Shaping a minibinder against a pentapeptide repeat protein

The starting design is a 64-residue minibinder that lays its second and third helices against loops of a pentapeptide repeat-containing protein from Curtobacterium. All structures and effects on binding described here come from a predictive model, not from experiments.

Target sequence: MVSEPGPATATACPGADLSSVDLSTADLRLADLRGADLRDADLSETVFFGADLRSTDLRGADLREADLHAADLRGADLRGARLADADLSSARIDGADVSGADLSGARIEQMSVRGTALEPGALSVRSTDGTAVRVVLRLELPLGLTSPNCSDRVVTAPVGTTTVRCQIRTDARHGGRLEAPVDVVVAGQDS

Starting binder sequence: MGKLKPEYQKLYDKLLDKALKKYGDPYPVYDEVHDKMSKKIDDDKNYDIMVKQLKAKLFKKFKQ

In silico complex, binder last:
């Protein structure tokens, strides 16, 4: 595709300055937008199906009702982005910053979320006497997401690794859910 | 030179062939193959190779 959105990406503009543009309802399926500056852009109802959005700057962008199904958002900056009612199913957001984002009503099933607030990684503590340690798990989730079993969950973890499978779900009727492993790693006494 | 693991490549080839026979448009082919392969692949390297290979194939097939 030379002049239309298509599998070879008609919008191959890595690093493009697209801040504050109005691309609402645009068809950017499979586009290559790696590293683009999309701060404060109007991307409402934009179709990003399968798009490469790795390392984009999406701070403050309006992504309400956007189709991000299967999009690659690894390392994107989504601080303050409005993602209400967006379809993020099967999207990859590993390493993205979702601080202050609004995910109310979003579809989240099958997202990859490593290194985000949704899967913060291992929690390490030390046992001073070799006995189990009481640890409180509290995920800090963006607006519209909740964790019914990891909001203020007390875990009594012995020395070693205890894995807790935290459920994350959206307030959308059919938005789906995720399961994020959180390892609680308790170090014993030094030998 | 990135190659999919052989087990992934076998599954990919089967899924792609089936989807190309079923659809006349690149987007449902992408959706079907990507969804099924993403559930199978658990590492970024093979995922990236799969996506790149799929997009390249669809571009070549549907460029006209």
């Amino acid at each position: 595709m030379v002049s239309e959105p298509g599998p070879a990406t008609a919008t191959a503009c890595p690093g493009a300055d697209l801040s504050s543009v109005d691309l609402s309802t645009a068809d950017l399926r499979l586009a290559d937008l790696r590293g683009a500056d999309l701060r404060d852009a109007d991307l409402s109802e934009t179709v990003f199906f399968g798009a490469d959005l790795r390392s984009t700057d999406l701070r403050g962008a309006d992504l309400r009702e956007a189709d991000l199904h299967a999009a690659d958002l690894r390392g994107a900056d989504l601080r303050g982005a409005r993602l209400a009612d967006a379809d993020l199913s099967s999207a990859r957001i590993d390493g993205a910053d979702v601080s202050g984002a609004d995910l109310s009503g979003a579809r989240i099933e099958q997202m990859s979320v490593r290194g985000t607030a949704l899967e913060p990684g291992a929690l390490s503590v030390r046992s001073t006497d070799g006995t189990a340690v009481r640890v409180v798990l509290r995920l800090e989730l963006p607006l519209g997401l909740t964790s019914p079993n990891c909001s203020d969950r007390v875990v009594t973890a012995p020395v070693g690794t205890t894995t807790v499978r935290c459920q994350i779900r959206t307030d959308a009727r059919h938005g789906g859910r995720l399961e994020a492993p959180v390892d609680v790693v308790v170090a014993g006494q030094d030998s | 030179m990135g190659k999919l693991k052989p087990e992934y490549q076998k599954l990919y080839d089967k899924l792609l062939d089936k989807a190309l026979k079923k659809y006349g448009d690149p987007y449902p082919v992408y959706d079907e193959v990507h969804d099924k392969m993403s559930k199978k692949i658990d590492d970024d390297k093979n995922y990236d190779i799969m996506v790149k290979q799929l997009k390249a194939k669809l571009f070549k097939k549907f460029k006209q």

On the binder's second helix, Pro26, Tyr27 and Tyr30 cover a largely nonpolar patch formed by target Pro7, Arg29, Leu30, Phe49 and Gly50. Binder Asp31 hydrogen-bonds to target His69, and binder His34 rests on target Ala70. From the third helix, Asp44, Tyr47 and Asp48 meet a charged region around target Arg74 and Arg92, while binder Lys55 and Phe59 reach the nonpolar patch.

Trial 1. What happens on changing binder Lys63 to Ser, at a loop position with no lasting target contact?

Prediction: The mutation is computed to be strongly unfavorable and is dropped. The binder can no longer be placed reliably on the target, which the contacts do not explain.

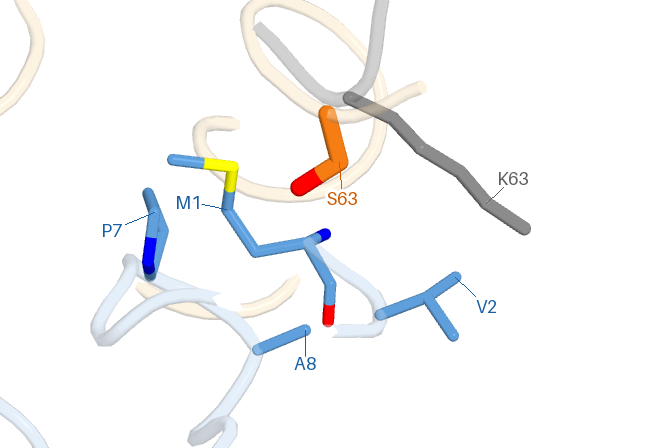
Lys63 to Ser, with the old side chain in gray, the new one in orange, and target Met1, Val2, Pro7 and Ala8 in blue. Here and below, any dashes link polar atoms that lie close in one sampled model; the text goes by what most predictions agree on, which may be fewer bonds.

Trial 2. Binder Asp48, on the third helix, forms a salt bridge with target Arg74 but lies near the like charge of target Asp72. How does Asp48 to Val fare?

Prediction: Valine is computed to be highly unfavorable, so Asp48 stays. No dependable bound arrangement emerges, suggesting that the salt bridge matters more than the nearby repulsion.

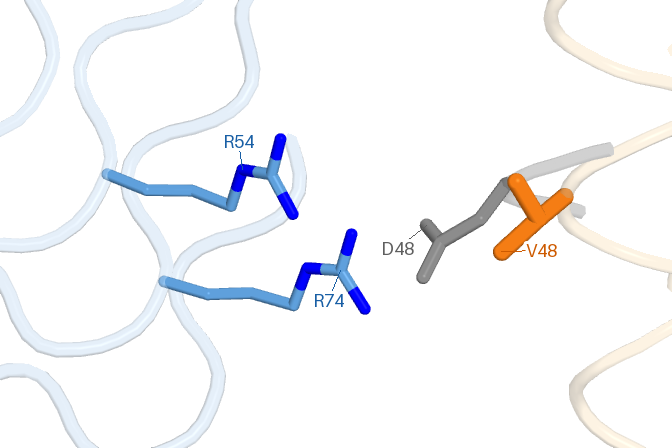
Asp48 to Val, beside target Arg54 and Arg74.

Trial 3. Binder Tyr30, on the second helix, lies against target Leu30, Phe49 and Gly50. What does Tyr30 to Ile do?

Prediction: Tyrosine is retained, as the swap is computed to be very unfavorable. The binder's position becomes uncertain. A shorter, branched side chain probably cannot cover this patch as a flat ring does.

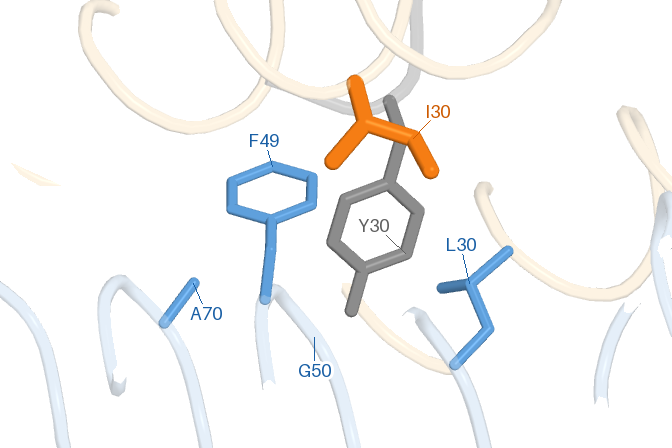
Tyr30 to Ile, with target Leu30, Phe49, Gly50 and Ala70.

Trial 4. What about binder Tyr27 to Phe, which removes the hydroxyl from a ring touching target Arg29, Leu30 and Phe49?

Prediction: This is computed to be unfavorable and is not kept. Phenylalanine touches the same residues, and binder Asp44 even gains a salt bridge to target Arg114. The hydroxyl seems useful, though these contacts do not show why.

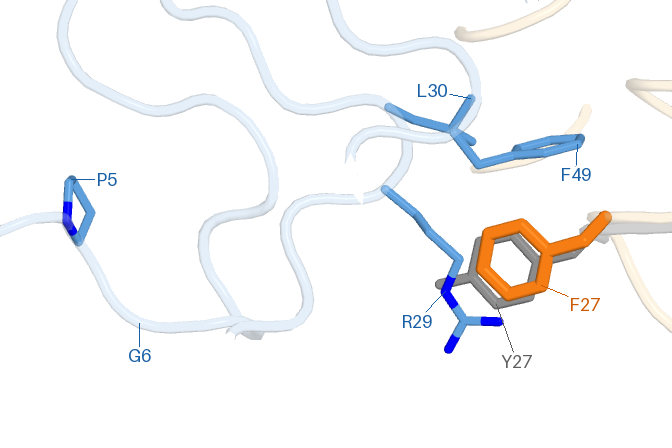
Tyr27 to Phe, among target Pro5, Arg29, Leu30 and Phe49.

Trial 5. Binder Ser38, on the second helix, has no consistent contact with the target. What follows from Ser38 to Leu?

Prediction: Leucine is computed to be favorable and joins the best design so far. It reaches target Ser90, Arg92 and Gln110, likely filling space that serine leaves empty. Binder Asp35 also gains hydrogen bonds to target His69 and Gln110, and binder Asp44 pairs with target Arg114.

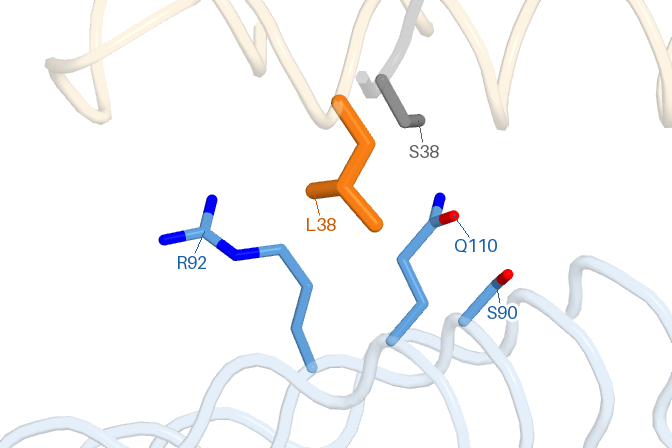
Ser38 to Leu, with target Ser90, Arg92 and Gln110.

Trial 6. Binder Asp31 presses against target Phe49 and hydrogen-bonds to target His69. How does Asp31 to Gly turn out?

Prediction: Removing the side chain is computed to be strongly favorable, and Gly31 is carried forward. It only grazes target Phe49, while binder Asp35 settles against target His69. Glycine usually costs helix stability, but here it may relieve crowding and avoid burying a charge beside an aromatic ring.

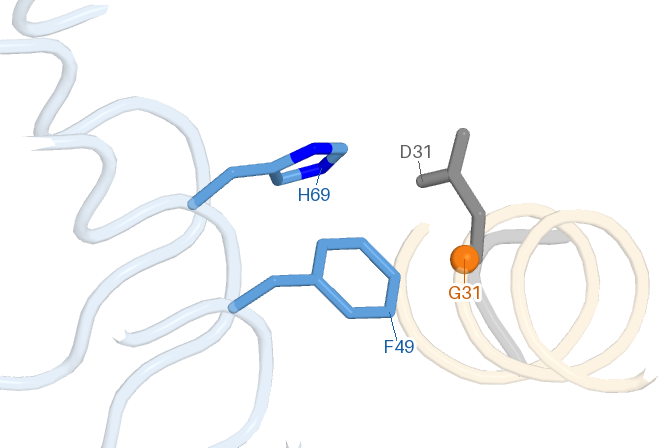
Asp31 to Gly, next to target Phe49 and His69.

Trial 7. Binder Phe59, on the third helix, now rests on target Ala8. What is the effect of Phe59 to Thr?

Prediction: The effect is computed to be about neutral, and the mutation is not adopted. Threonine still meets target Ala8, while binder Tyr27 and Leu58 pick up target Pro5 and Pro7, respectively. A large ring appears unnecessary here.

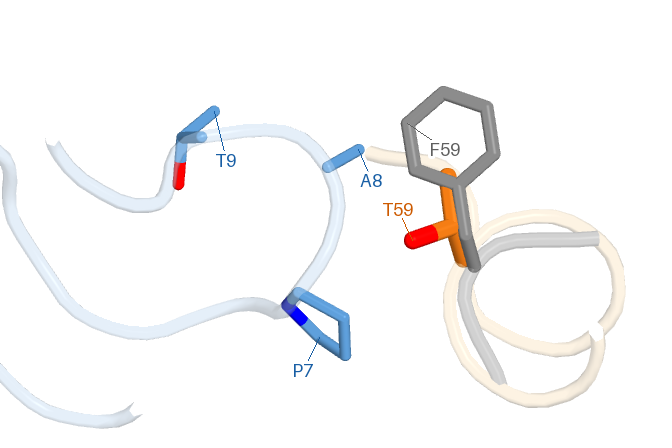
Phe59 to Thr, alongside target Pro7, Ala8 and Thr9.

Trial 8. Binder Asp44 forms salt bridges with target Arg74, Arg92 and Arg114, close to the negative charge of target Asp94. What comes of Asp44 to Trp?

Prediction: Asp44 stays, because tryptophan is computed to be highly unfavorable. The ring lies on target Arg92 and Asp94 and hydrogen-bonds to the latter, but this apparently cannot replace the charge pairing. Binder His34 also loses target Ser90, and binder Tyr47 loses target Arg74.

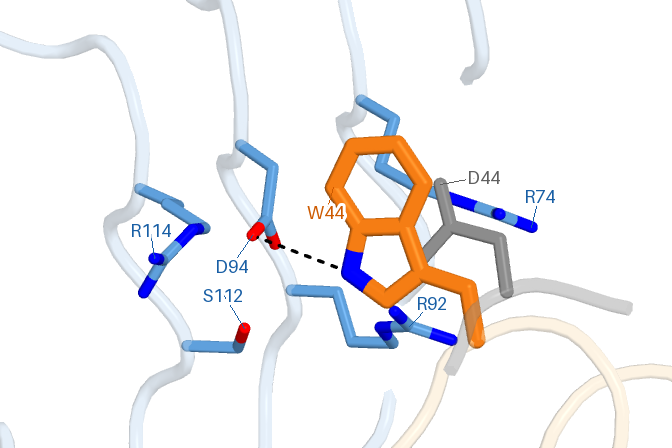
Asp44 to Trp, amid target Arg74, Arg92, Asp94 and Arg114.

Trial 9. Binder Asp35, on the second helix, hydrogen-bonds to target His69 and Ser90 and, through its backbone, to target Gln110. How does Asp35 to Glu compare?

Prediction: Although the charge is unchanged, glutamate is computed to be very unfavorable and is discarded. It bonds only to target Gln110, which binder Leu38 stops touching. The extra carbon probably carries the carboxylate past its partners.

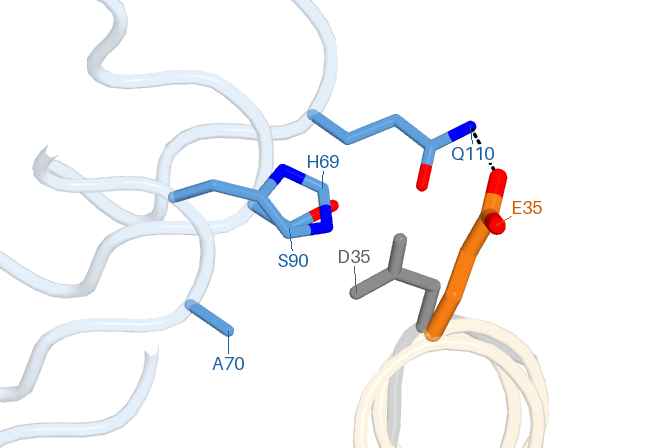
Asp35 to Glu, with target His69, Ala70, Ser90 and Gln110.

Trial 10. In the best design so far, binder Lys63 brushes target Ala8. What does Lys63 to Ser do in this setting?

Prediction: This time it is computed to be roughly neutral, and lysine remains. Serine makes the same faint contact. The contrast with the first trial suggests that the remodelled interface better tolerates changes at its edge.

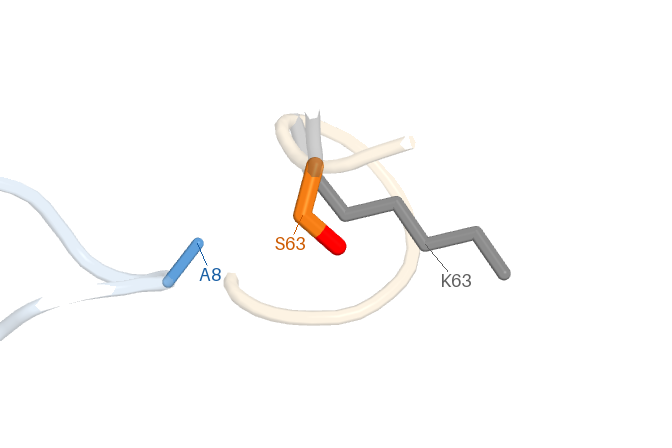
Lys63 to Ser, near target Ala8.

Trial 11. Binder Pro28, on the second helix, has no regular target partner, while binder Phe59 rests on target Ala8 and binder Lys63 skims it. What if Pro28 to Ala, Phe59 to Ala and Lys63 to Ser come together?

Prediction: The combination is computed to be favorable and becomes the best design so far. Each position keeps its relation to the target, and binder Leu38 loses target Gln110, so contacts do not explain the gain. Alanine may suit the helix better than proline, but no single mutation can be credited.

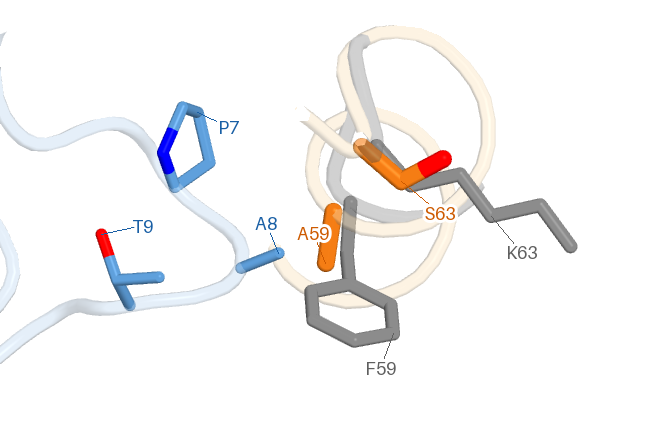
Phe59 to Ala and Lys63 to Ser, with target Pro7, Ala8 and Thr9.

Trial 12. Binder Tyr27 now hydrogen-bonds to the backbone of target Pro5 while covering target Arg29, Leu30 and Phe49. Binder Lys39, on the second helix, leans on target Gln110, and binder Leu58, on the third, grazes target Pro7. How do Tyr27 to His, Lys39 to His and Leu58 to Gln fare together?

Prediction: The set is computed to be unfavorable and is left behind. Binder His27 hydrogen-bonds to target Arg29 and keeps target Phe49, but loses target Pro5 and Leu30. Binder His39 bonds to the backbone of target Gln110 and touches target Ser112, while binder Gln58 has no stable contact. Losing tyrosine may contribute, as the fourth trial suggests, though the effects cannot be separated.

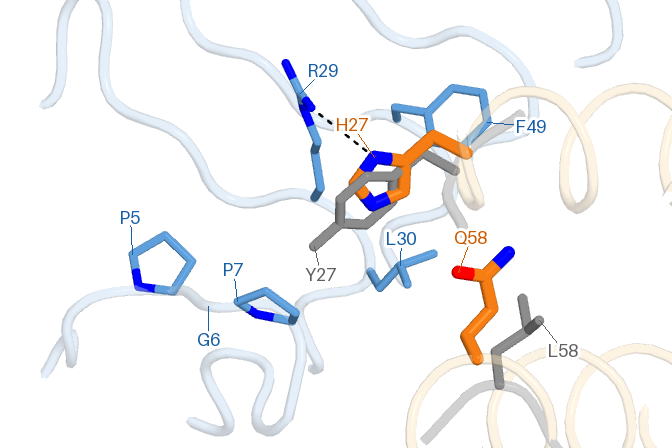
Tyr27 to His and Leu58 to Gln, with target Pro5, Pro7, Arg29, Leu30 and Phe49.

Trial 13. Binder His34 sits against target Ala70 and Ser90. What results from His34 to Gln?

Prediction: Glutamine is computed to be unfavorable, so histidine stays. The new side chain keeps target Ala70 and hydrogen-bonds to the backbone of target Ser90, but packing is lost between binder Asp35 and target His69, and between binder Tyr47 and target Arg74. The rigid ring may help seat the surrounding interface.

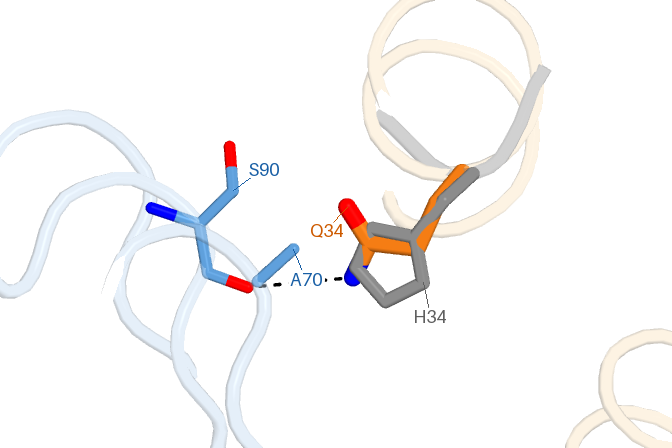
His34 to Gln, beside target Ala70 and Ser90.

Trial 14. What about binder Ala56 to Ser, at a third-helix position without persistent target contact?

Prediction: The change is computed to be essentially neutral and is not kept. Serine does not engage the target either, which probably explains the indifference.

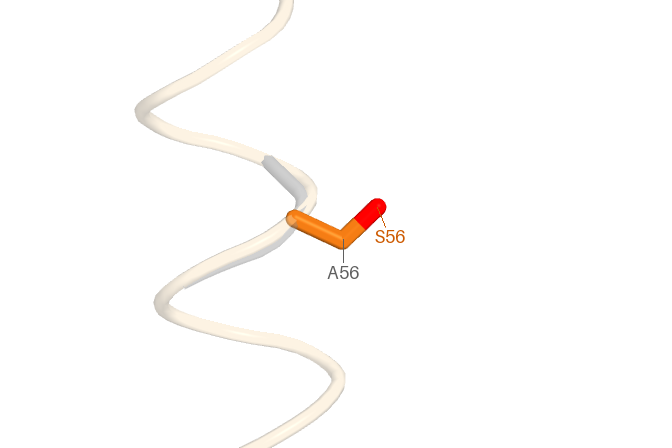
Ala56 to Ser, with no target residue near enough to draw.

Trial 15. Binder Leu38 lies on target Ser90 and Arg92. What does Leu38 to Phe bring?

Prediction: Leucine remains, since the exchange is computed to be about neutral. Phenylalanine keeps those contacts and adds target Ser112, while binder Tyr47 loses target Arg74. The gain and loss may cancel.

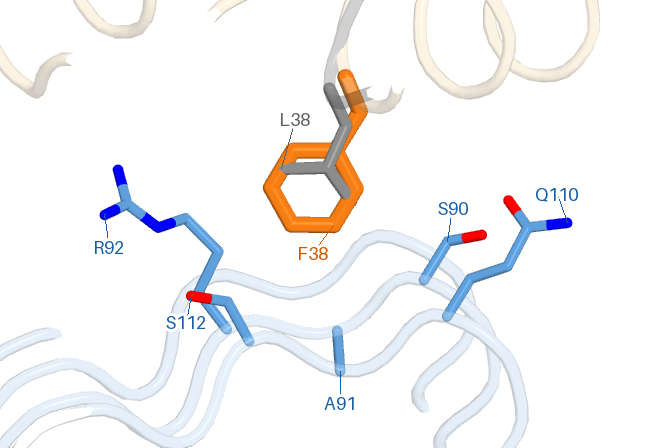
Leu38 to Phe, among target Ser90, Arg92, Gln110 and Ser112.

Trial 16. Binder Asp35 bonds to target His69, Ser90 and Gln110, binder Tyr47 lies along target Arg74 and Arg92, and binder Asp48 pairs with target Arg54 and Arg74. What follows from combining Asp35 to Ala, Tyr47 to Phe and Asp48 to Ala?

Prediction: Together they are computed to be strongly unfavorable, and none is retained. The model finds no convincing placement for the binder. Removing the carboxylates is a plausible cause, given earlier mutations at those positions, but each mutation's share is unknown.

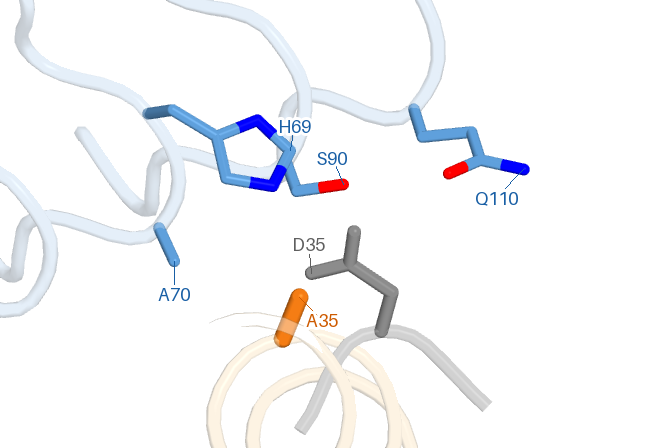
Asp35 to Ala, with target His69, Ala70, Ser90 and Gln110.

Trial 17. Binder Lys39 touches target Gln110, binder Asp48 pairs with target Arg54 and Arg74, and binder Lys55 lies on target Leu30 while hydrogen-bonding to the backbone of target Gly50. How do Lys39 to Gln, Asp48 to Trp and Lys55 to His work out together?

Prediction: This group is computed to be highly unfavorable and is set aside. How the binder sits is left unresolved. Trading salt bridges for a bulky neutral ring could be responsible, as could losing the reach of binder Lys55.

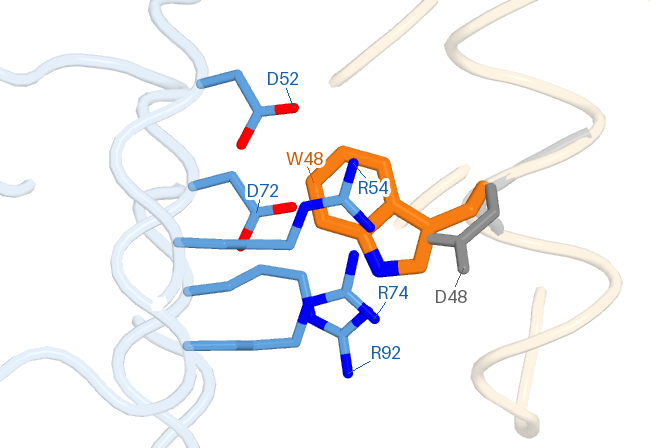
Asp48 to Trp, amid target Asp52, Arg54, Asp72, Arg74 and Arg92.

The best design overall comes from trial 11 and carries Pro28 to Ala, Asp31 to Gly, Ser38 to Leu, Phe59 to Ala and Lys63 to Ser. It is computed to be far more favorable than the start, with a confidently predicted interface.

Final binder sequence: MGKLKPEYQKLYDKLLDKALKKYGDPYAVYGEVHDKMLKKIDDDKNYDIMVKQLKAKLAKKFSQ

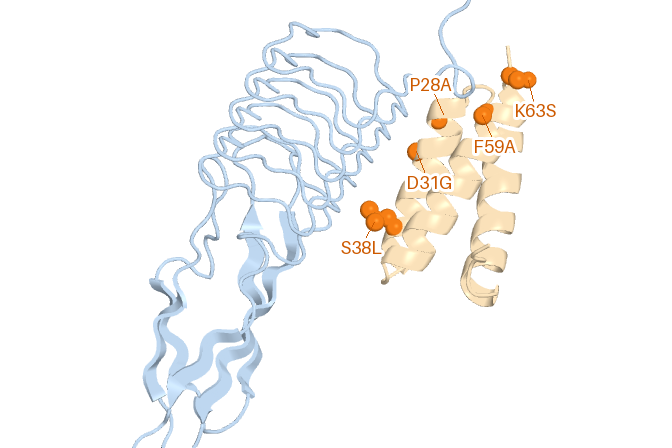
The whole final complex, with the target in pale blue, the binder in pale orange and side chains that differ from the start as orange spheres.

What does this target want from a binder? On the second helix, the predictions favor Tyr27 and Tyr30 over the target's Leu30 and Phe49 patch, with glycine in place of aspartate at binder position 31. They also favor the ring of binder His34 against target Ala70, the short carboxylate of binder Asp35 at target His69 and Ser90, and a sizeable nonpolar residue, leucine or phenylalanine, at binder position 38. On the third helix, they favor Asp44 and Asp48 facing the target's arginines, despite the acidic residues nearby.

Binder positions 56 and 59 appear tolerant, as does 63 once the central interface is remodelled. The predictions argue against replacing the rings at binder positions 27, 30 and 34, lengthening binder Asp35, or exchanging the arginine-facing aspartates for nonpolar side chains.